The binder covers a mostly polar, charge-rich face of a YgiT-type zinc finger protein from Chloroflexota. Helices, strands and loops all contribute to this face. Acidic side chains sit close to basic ones, with a few small, aromatic and greasy residues between them. The binder is an antibody Fv, a heavy-chain and a light-chain variable domain, and its residues are numbered sequentially along each chain.

Target sequence: MNEHVCRTCGGPLEAQRVTRLQQYAGHWYLIENVPALVCRQCGEQYFTPDAHDLVVDLVSGGGEPVRTEMVAVYDAERSST
Starting design: VH: DVQLQESGPSLVKPSQTLSLTCSVTGDSKKKIHWSWIRKFPGNRLEYMGYVKHSGSTDYNPSLKSRISITRDTSKNQYYLDLNSVTTEDTATYYCANLARYYWGQGTLVTVSA VL: DIVLTQSPATLSVTPGNSVSLSCRASQSVDDELHWYQQKSHESPRLLIKYASYRASGIPSRFRGRGRGTRFRLSINSVETEDFGMYFCQQGTGGPFTFGGGTKLEIK

Here is the predicted structure of the unmutated complex.
């Protein structure tokens, strides 16, 4: 098991709460305070099944958003003015 | 403790609407979505869409013009309507929840003249 | 759509030997990759969720690994009840998609 070792770089993992950008069913969500293990060396983030289930429960209709934000969307293949 | 059961006709003629019912029993009072998935001959699985407890839907774009998924919360039932079917819609149809990994037993629907 | 490509399509094995099944995604799905087993006339059964976590009741001979676009399911010391179809599924959506499957059969 590698619960305390980063699978990308071998560095130590530290428990943190992070903001997660999540795509689910074609929509984007921002979930604050998600528990994660974060590599202190490379910054890679790892989520347990419980953390994944929490996120999915929130975005699939189990919770109400605390706020909504307008997000500008750009297409890199379109010409500028 | 959650059980899903599909029901409906096993044979549908081309150009008709395929209509199926998913009955959910057990403790499923959470506000979650319920999906329809089908498995074609040759073992290809296709996500068709879901309906949330609120009534909001998400549909696979490949089916968007033909699919309707609805619910009746008083009966704890979820419905699939697929319009204008062809023989290519012959498949085993499952109701499922892909977030909690519940699957019904599946029902084979054959589309044939 | 995120295309999941499973290989091999068929894998013949003598019980007691070990196998490894591949699933490749056309774009990163991070760790949102799940594995299912489906035996004849049964519904899909979850084996591994989020690339590496065994579902409840799944024997330890099943192991998943991977992240991003490359994933593997290993079965150590295959037992006769392990024969059947294996599918990967990406959990990001837009839409949700499944791999084409690997048939595990007796040699």
């Amino acid at each position: 098991m590698n619960e305390h070792v980063c699978r990308t770089c071998g560095g130590p993992l530290e428990a943190q709460r992070v903001t997660r950008l999540q795509q689910y069913a074609g929509h984007w969500y921002l979930i604050e305070n998600v528990p994660a293990l974060v590599c202190r060396q490379c910054g890679e983030q790892y989520f347990t099944p419980d953390a994944h289930d929490l996120v999915v429960d929130l975005v699939s209709g189990g919770g109400e958003p605390v706020r909504t934000e307008m997000v500008a969307v750009y297409d890199a293949e379109r010409s500028s003015t | 403790d959650v059980q899903l059961q599909e029901s409906g006709p096993s044979l549908v003629k081309p150009s008709q609407t395929l209509s199926l019912t998913c009955s959910v029993t057990g403790d499923s009072k959470k506000k979650i979505h319920w999906s329809w998935i089908r498995k074609f001959p040759g073992n290809r699985l296709e996500y068709m869409g879901y309906v949330k407890h609120s009534g909001s839907t998400d549909y696979n774009p490949s089916l968007k013009s033909r699919i309707s998924i609805t619910r009746d919360t008083s009966k704890n039932q979820y419905y699939l309507d697929l319009n204008s079917v062809t023989t290519e819609d012959t498949a085993t149809y499952y109701c499922a929840n892909l977030a909690r990994y519940y699957w019904g037993q599946g029902t084979l629907v054959t589309v044939s003249a | 759509d995120i295309v999941l490509t499973q290989s091999p399509a068929t894998l013949s094995v003598t019980p007691g030997n070990s196998v490894s099944l591949s699933c490749r995604a056309s774009q990163s799905v991070d760790d949102e990759l799940h594995w299912y087993q489906q035996k004849s006339h049964e519904s899909p059964r979850l084996l591994i969720k989020y690339a590496s976590y065994r579902a409840s009741g799944i024997p330890s001979r099943f192991r998943g690994r991977g992240r991003g676009t490359r994933f593997r399911l290993s079965i150590n010391s295959v037992e006769t009840e392990d024969f059947g179809m294996y599918f990967c599924q990406q959990g990001t959506g837009g839409p949700f998609t499944f791999g084409g499957g690997t048939k595990l059969e007796i040699k």

Every structure and every outcome below comes from computation, not from a measurement; any statement about binding is a prediction.

In the starting model, light-chain E32 pairs with target R20 and hydrogen-bonds to Q22, while light-chain K49 and heavy-chain R100 pair with the target acids D53 and D57. Light-chain Y50 and Y53 rest on target H52 and P49, and light-chain F96 covers target Y24 and A25. This design is the first template. Each variant is compared with the current template and replaces it only if it is predicted to bind better.

What happens if light-chain D31E + Y53H lengthens an acid in CDR-L1 and swaps a phenol for an imidazole in CDR-L2?

Prediction: this variant is computed to bind about as well as the template, which stays as it is. E31 keeps the hydrogen bond to target H52 and adds packing against it, and H53 still rests on target P49. Light-chain Y50 also gains a hydrogen bond to target D53. The similar contacts fit the similar outcome.

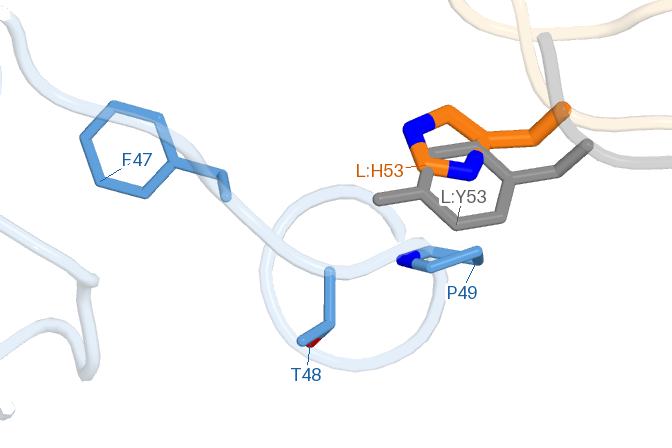
Light-chain Y53H near target F47, T48 and P49, with the old side chain gray, the new one orange and the target's residues blue. Dashes in these pictures mark polar contacts in a single prediction; the discussion ignores those that don't recur across predictions.

Heavy-chain R100 (CDR-H3) and light-chain K49 (framework) are both basic. What does heavy-chain R100Q + light-chain K49T do?

Prediction: computed binding goes down, and the template is kept. R100 had paired with target D57 and K49 with target D53. Neither Q100 nor T49 is placed reliably against the target in the model. Both substitutions remove a positive charge facing an acid, which probably explains the loss, though the two effects can't be separated.

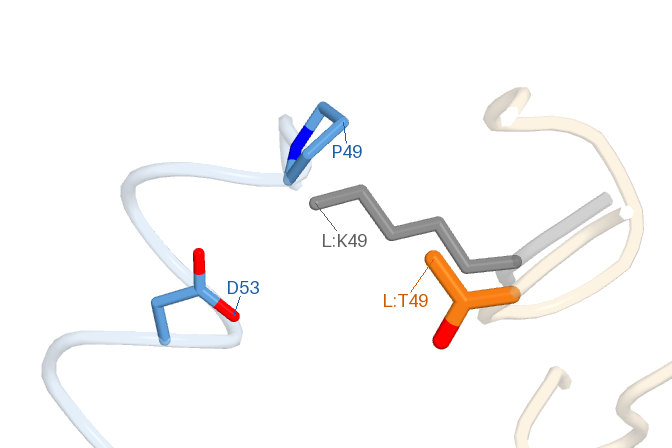
Light-chain K49T laid onto the template's pose, with target P49 and D53.

Light-chain Y53F + G91N removes a hydroxyl in CDR-L2 and gives a bare glycine in CDR-L3 a polar side chain. Does this help?

Prediction: yes, the modelled interaction gets stronger, and both substitutions enter the template. F53 still packs on target P49. N91 now packs on target Y24, which G91 hardly met, and its backbone bonds to that of A25. Some contacts are lost elsewhere, including heavy-chain Y50 on A25. The new side chain at 91 may contribute, but the pair was tried only together.

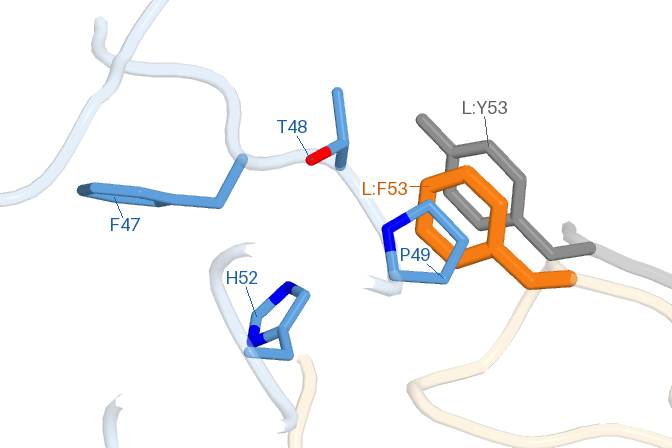
Light-chain Y53F with target F47, T48, P49 and H52.

Can two neighboring acids in CDR-L1 trade lengths, as in light-chain D31E + E32D?

Prediction: the variant is predicted to bind better and becomes the template. E31 keeps its hydrogen bond to target H52 and now packs on it too. D32 keeps the hydrogen bond to target Q22 but loses the salt bridge with R20. The longer E31 probably covers H52 more fully; the contacts don't show why losing the R20 pairing is tolerated.

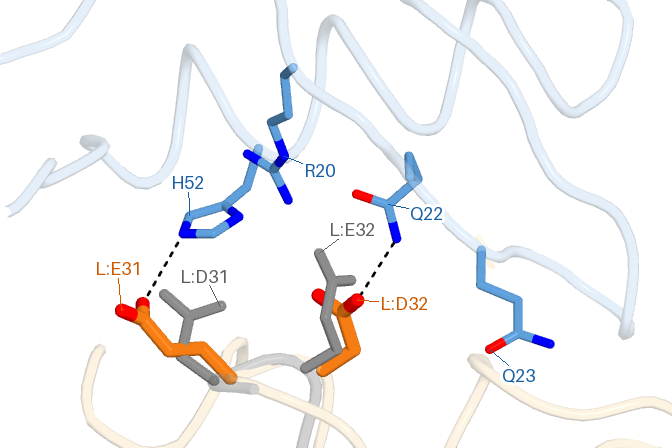
Light-chain E32D and D31E with target R20, Q22, Q23 and H52.

How does the template respond to heavy-chain R100K + light-chain F53D, one substitution that keeps its charge and one that replaces a ring with an acid?

Prediction: predicted binding is weaker, so neither substitution is kept. K100 still pairs with target D57. F53 had packed on target M1 and P49, whereas D53 touches only P49. A small charged group is likely a poor replacement for a greasy ring here, although R100K can't be excluded as a contributor.

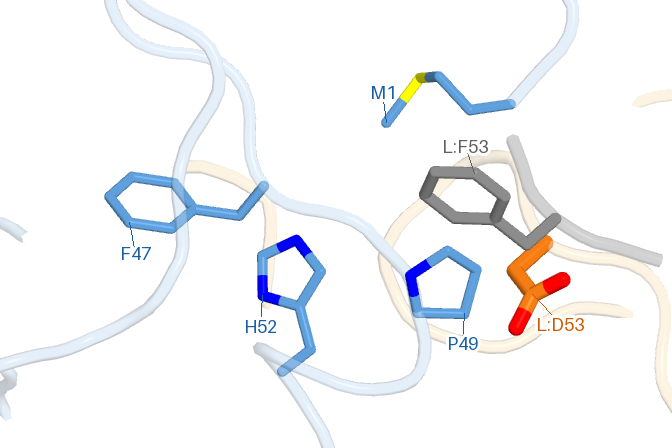
Light-chain F53D with target M1, F47, P49 and H52.

Light-chain Y50S + F53R changes both CDR-L2 rings, one to a small alcohol and one to a long basic chain. Are the new polar contacts enough?

Prediction: the substitutions are predicted to diminish binding, and the template stands. Y50 had packed on target H52 and V56 and hydrogen-bonded to D53; S50 keeps only a hydrogen bond to H52. R53 still packs on P49, bonds to its backbone and pairs with target D53, but no longer reaches M1. The new salt bridge apparently doesn't make up for the lost ring contacts.

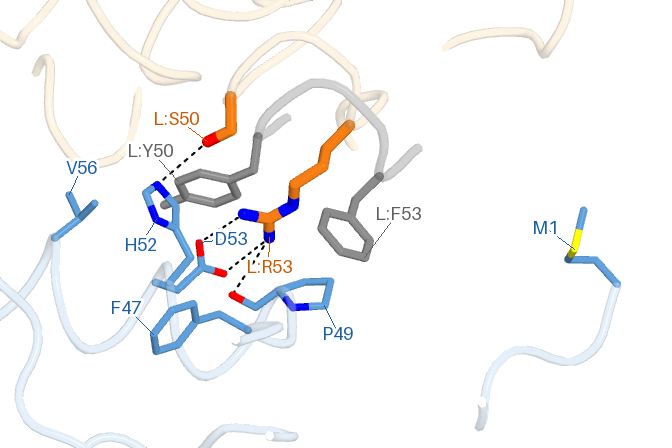
Light-chain F53R and Y50S with target M1, F47, P49, H52, D53 and V56.

What if the same two positions stay greasy, as in light-chain Y50F + F53L?

Prediction: computed binding still goes down, and both substitutions are dropped. F50 keeps its packing on target H52 and V56 but, lacking the hydroxyl, loses the hydrogen bond to D53. L53 trades contact with M1 for contact with H52, and light-chain E31 loses its hydrogen bond to H52. The missing hydroxyl is a plausible part of the cause, not a proven one.

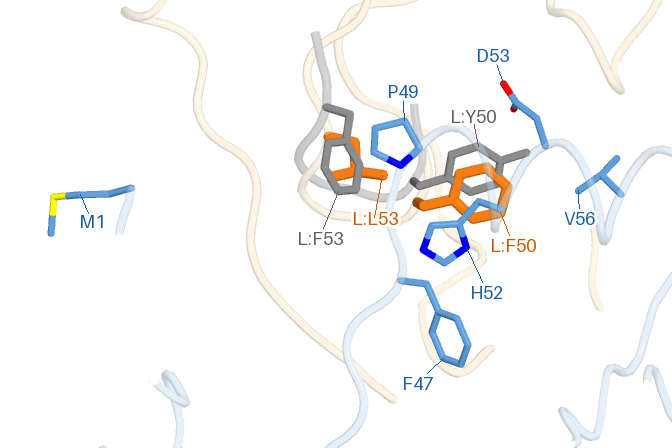
Light-chain Y50F and F53L with target M1, F47, P49, H52, D53 and V56.

A broader variant is heavy-chain H33E + K52R + D58N + light-chain S52E, spread over CDR-H1, CDR-H2 and CDR-L2. What is its combined effect?

Prediction: it is predicted to boost binding, and all four substitutions are carried forward. E33 keeps the hydrogen bond to target Y24 and packs on it. R52 keeps K52's packing on target S60 and G61 and adds a hydrogen bond to the backbone of V59. N58, like D58, has little contact. E52 forms a salt bridge with target R7, where S52 had only grazed M1. The added polar contacts fit the gain, but no single substitution can be credited.

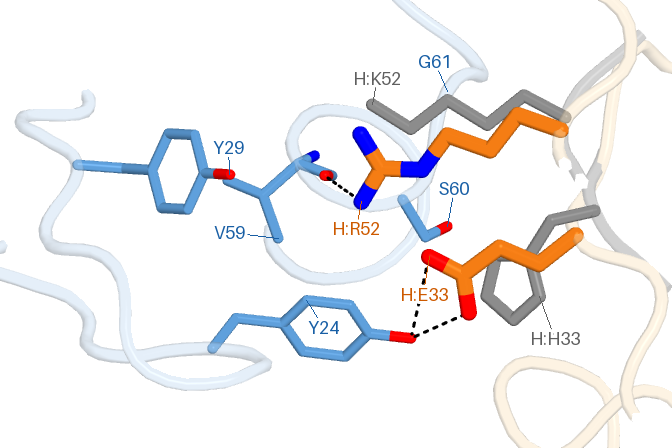
Heavy-chain K52R and H33E with target Y24, Y29, V59, S60 and G61.

Heavy-chain I32N + Y101F alters two residues, in CDR-H1 and CDR-H3, that have almost no contact with the target. Can it matter?

Prediction: the modelled interaction gets stronger, and N32 and F101 join the template. Neither makes a substantial contact itself. Nearby, heavy-chain K29 now pairs with target D57 and K31 with target E64, while R100 gives up D57 and E33 no longer packs on S60. The new pairings may help, but the contacts don't show how these substitutions bring them about.

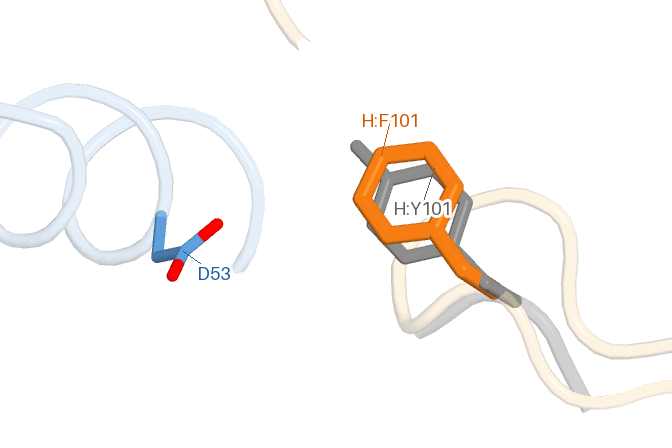
Heavy-chain Y101F with target D53.

Light-chain Y50L + T92P puts an aliphatic chain in CDR-L2 and a proline in CDR-L3. How does this fare?

Prediction: the variant is predicted to bind far worse, and the template is unchanged. L50 touches only target H52, losing D53, V56 and the hydrogen bond to D53. P92 keeps T92's packing on target Q23 and its backbone bonds to A25 and G26. The heavy-chain pairings of K29 and K31 also vanish. Leucine lacks tyrosine's ring and hydroxyl, a likely factor, but the listed contacts can't clear the proline.

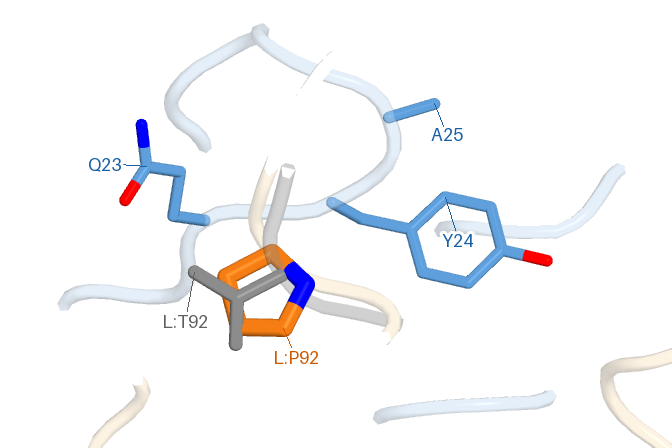
Light-chain T92P with target Q23, Y24 and A25.

What follows from heavy-chain K31H + light-chain G93Y, which shortens a basic residue in CDR-H1 and puts a large ring on a CDR-L3 glycine?

Prediction: predicted binding is weaker, and the template is retained. K31 had paired with target E64; H31 makes no lasting contact. Y93 packs on target Q23, where G93 only brushed A25 and G26. Losing the E64 pairing probably costs something, and the extra contact from Y93 doesn't rescue the variant.

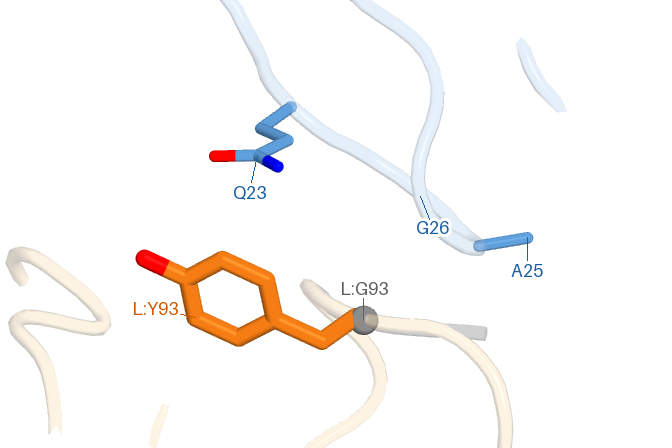
Light-chain G93Y with target Q23, A25 and G26.

Heavy-chain R52H + light-chain G93N tests a shorter ring in CDR-H2 and a modest polar side chain in CDR-L3. Does the template improve?

Prediction: no, computed binding goes down by a large margin, and neither substitution is kept. R52 had hydrogen-bonded to the backbone of target V59 and S60 and packed on S60 and G61; H52 only packs on G61. N93 gains packing and a hydrogen bond with target Q23. The lost reach of arginine is the likelier cause, though N93 may share it.

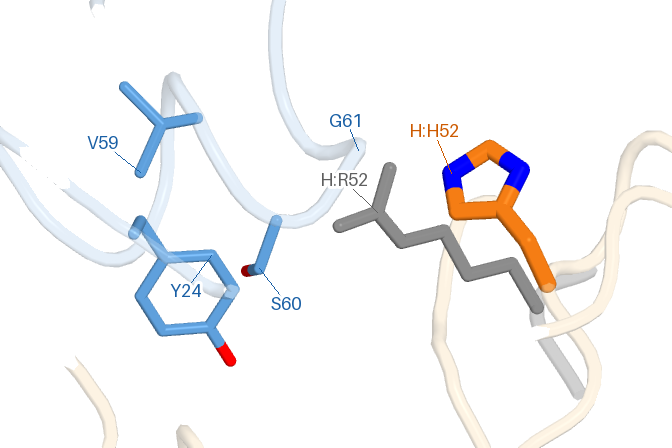
Heavy-chain R52H with target Y24, V59, S60 and G61.

Now CDR-L3 alone: what does light-chain G93V + F96I do?

Prediction: the pair is predicted to bind worse, so the template stays. V93 packs on target Q23, but I96 keeps no steady contact where F96 had covered target Y24 and A25. Isoleucine has no aromatic ring to set against Y24, which may account for much of the loss.

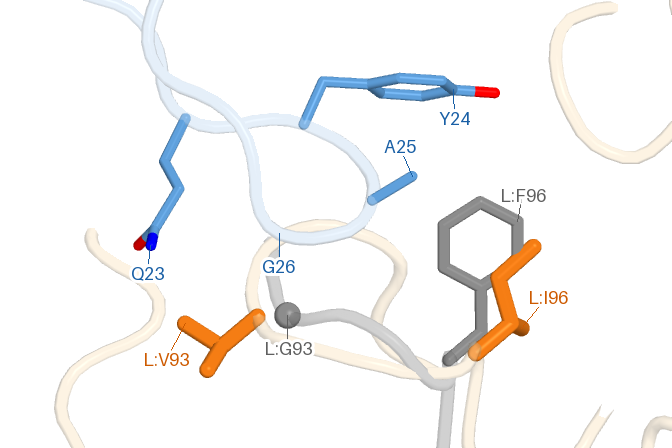
Light-chain G93V and F96I with target Q23, Y24, A25 and G26.

Light-chain Y50N + F96V trims a ring in CDR-L2 and another in CDR-L3. Can the remaining contacts compensate?

Prediction: the modelled interaction gets weaker, and both substitutions are rejected. N50 packs only on target H52, losing D53 and V56, and V96 has no steady contact. Light-chain N91 gains a hydrogen bond to target Y24 and F53 reaches H52, while E31 loses its bond there. Losing two aromatic surfaces probably outweighs these gains.

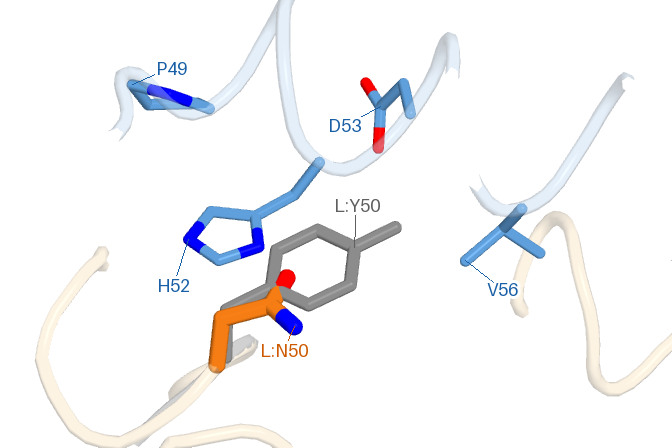
Light-chain Y50N with target P49, H52, D53 and V56.

Light-chain D32E + G93P restores the longer acid in CDR-L1 and stiffens CDR-L3. What is the result?

Prediction: the variant is predicted to bind far worse, and the template is not replaced. E32 keeps the salt bridge with target R20 but loses D32's hydrogen bond to Q22. P93 packs on target Q23, and E31 gains a pairing with R20. With more contacts gained than lost, the contacts don't explain so large a drop.

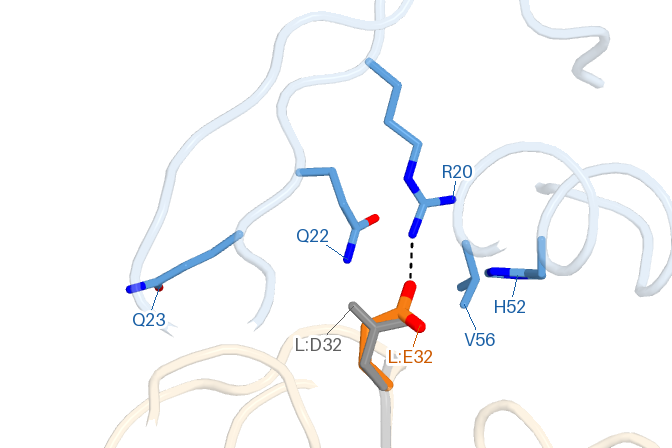
Light-chain D32E with target R20, Q22, Q23, H52 and V56.

The overall best is therefore the template set by heavy-chain I32N + Y101F, which also carries the earlier accepted substitutions. It is predicted to bind far better than the starting design.

Final design: VH: DVQLQESGPSLVKPSQTLSLTCSVTGDSKKKNEWSWIRKFPGNRLEYMGYVRHSGSTNYNPSLKSRISITRDTSKNQYYLDLNSVTTEDTATYYCANLARFYWGQGTLVTVSA VL: DIVLTQSPATLSVTPGNSVSLSCRASQSVDEDLHWYQQKSHESPRLLIKYAEFRASGIPSRFRGRGRGTRFRLSINSVETEDFGMYFCQQNTGGPFTFGGGTKLEIK

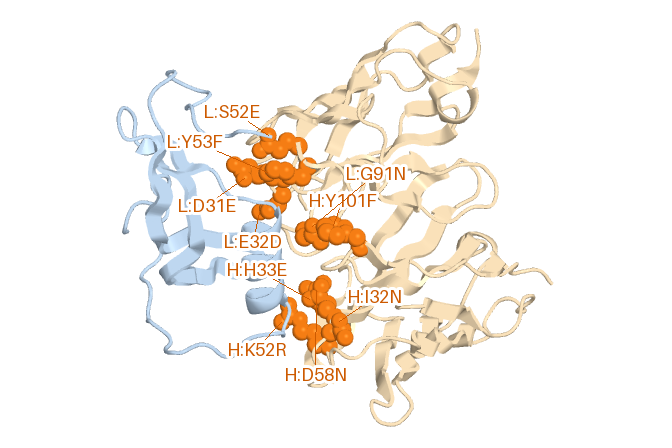
The whole final complex, with the target pale blue, the binder pale orange and the side chains that differ from the start shown as orange spheres.

What does this target want from a binder? The predictions favor matching its charges. Basic residues suit the acids: light-chain K49 faces target D53, and heavy-chain K29 and K31 face D57 and E64. Acids suit the basic patches: light-chain D32 meets R20 and Q22, and E52 meets R7. At light-chain 32 the shorter acid is in the favored variants, although each test there included a second substitution.

Rings carry the light-chain center. Position 50 favors tyrosine, which combines packing on H52 and V56 with a hydrogen bond to D53; serine, phenylalanine, leucine and asparagine all appear in weaker variants. Position 53 favors phenylalanine over aspartate, arginine or leucine, and position 96 favors phenylalanine over isoleucine or valine. Heavy-chain 52 favors arginine, whose long side chain reaches the backbone of V59 and S60.

It seems wise to leave light-chain G93 alone: tyrosine, asparagine, valine and proline there all gain contact with Q23, yet every variant carrying them is predicted to be worse. Each came with another substitution, so this is a caution, not a rule. An added contact is not by itself a predicted improvement.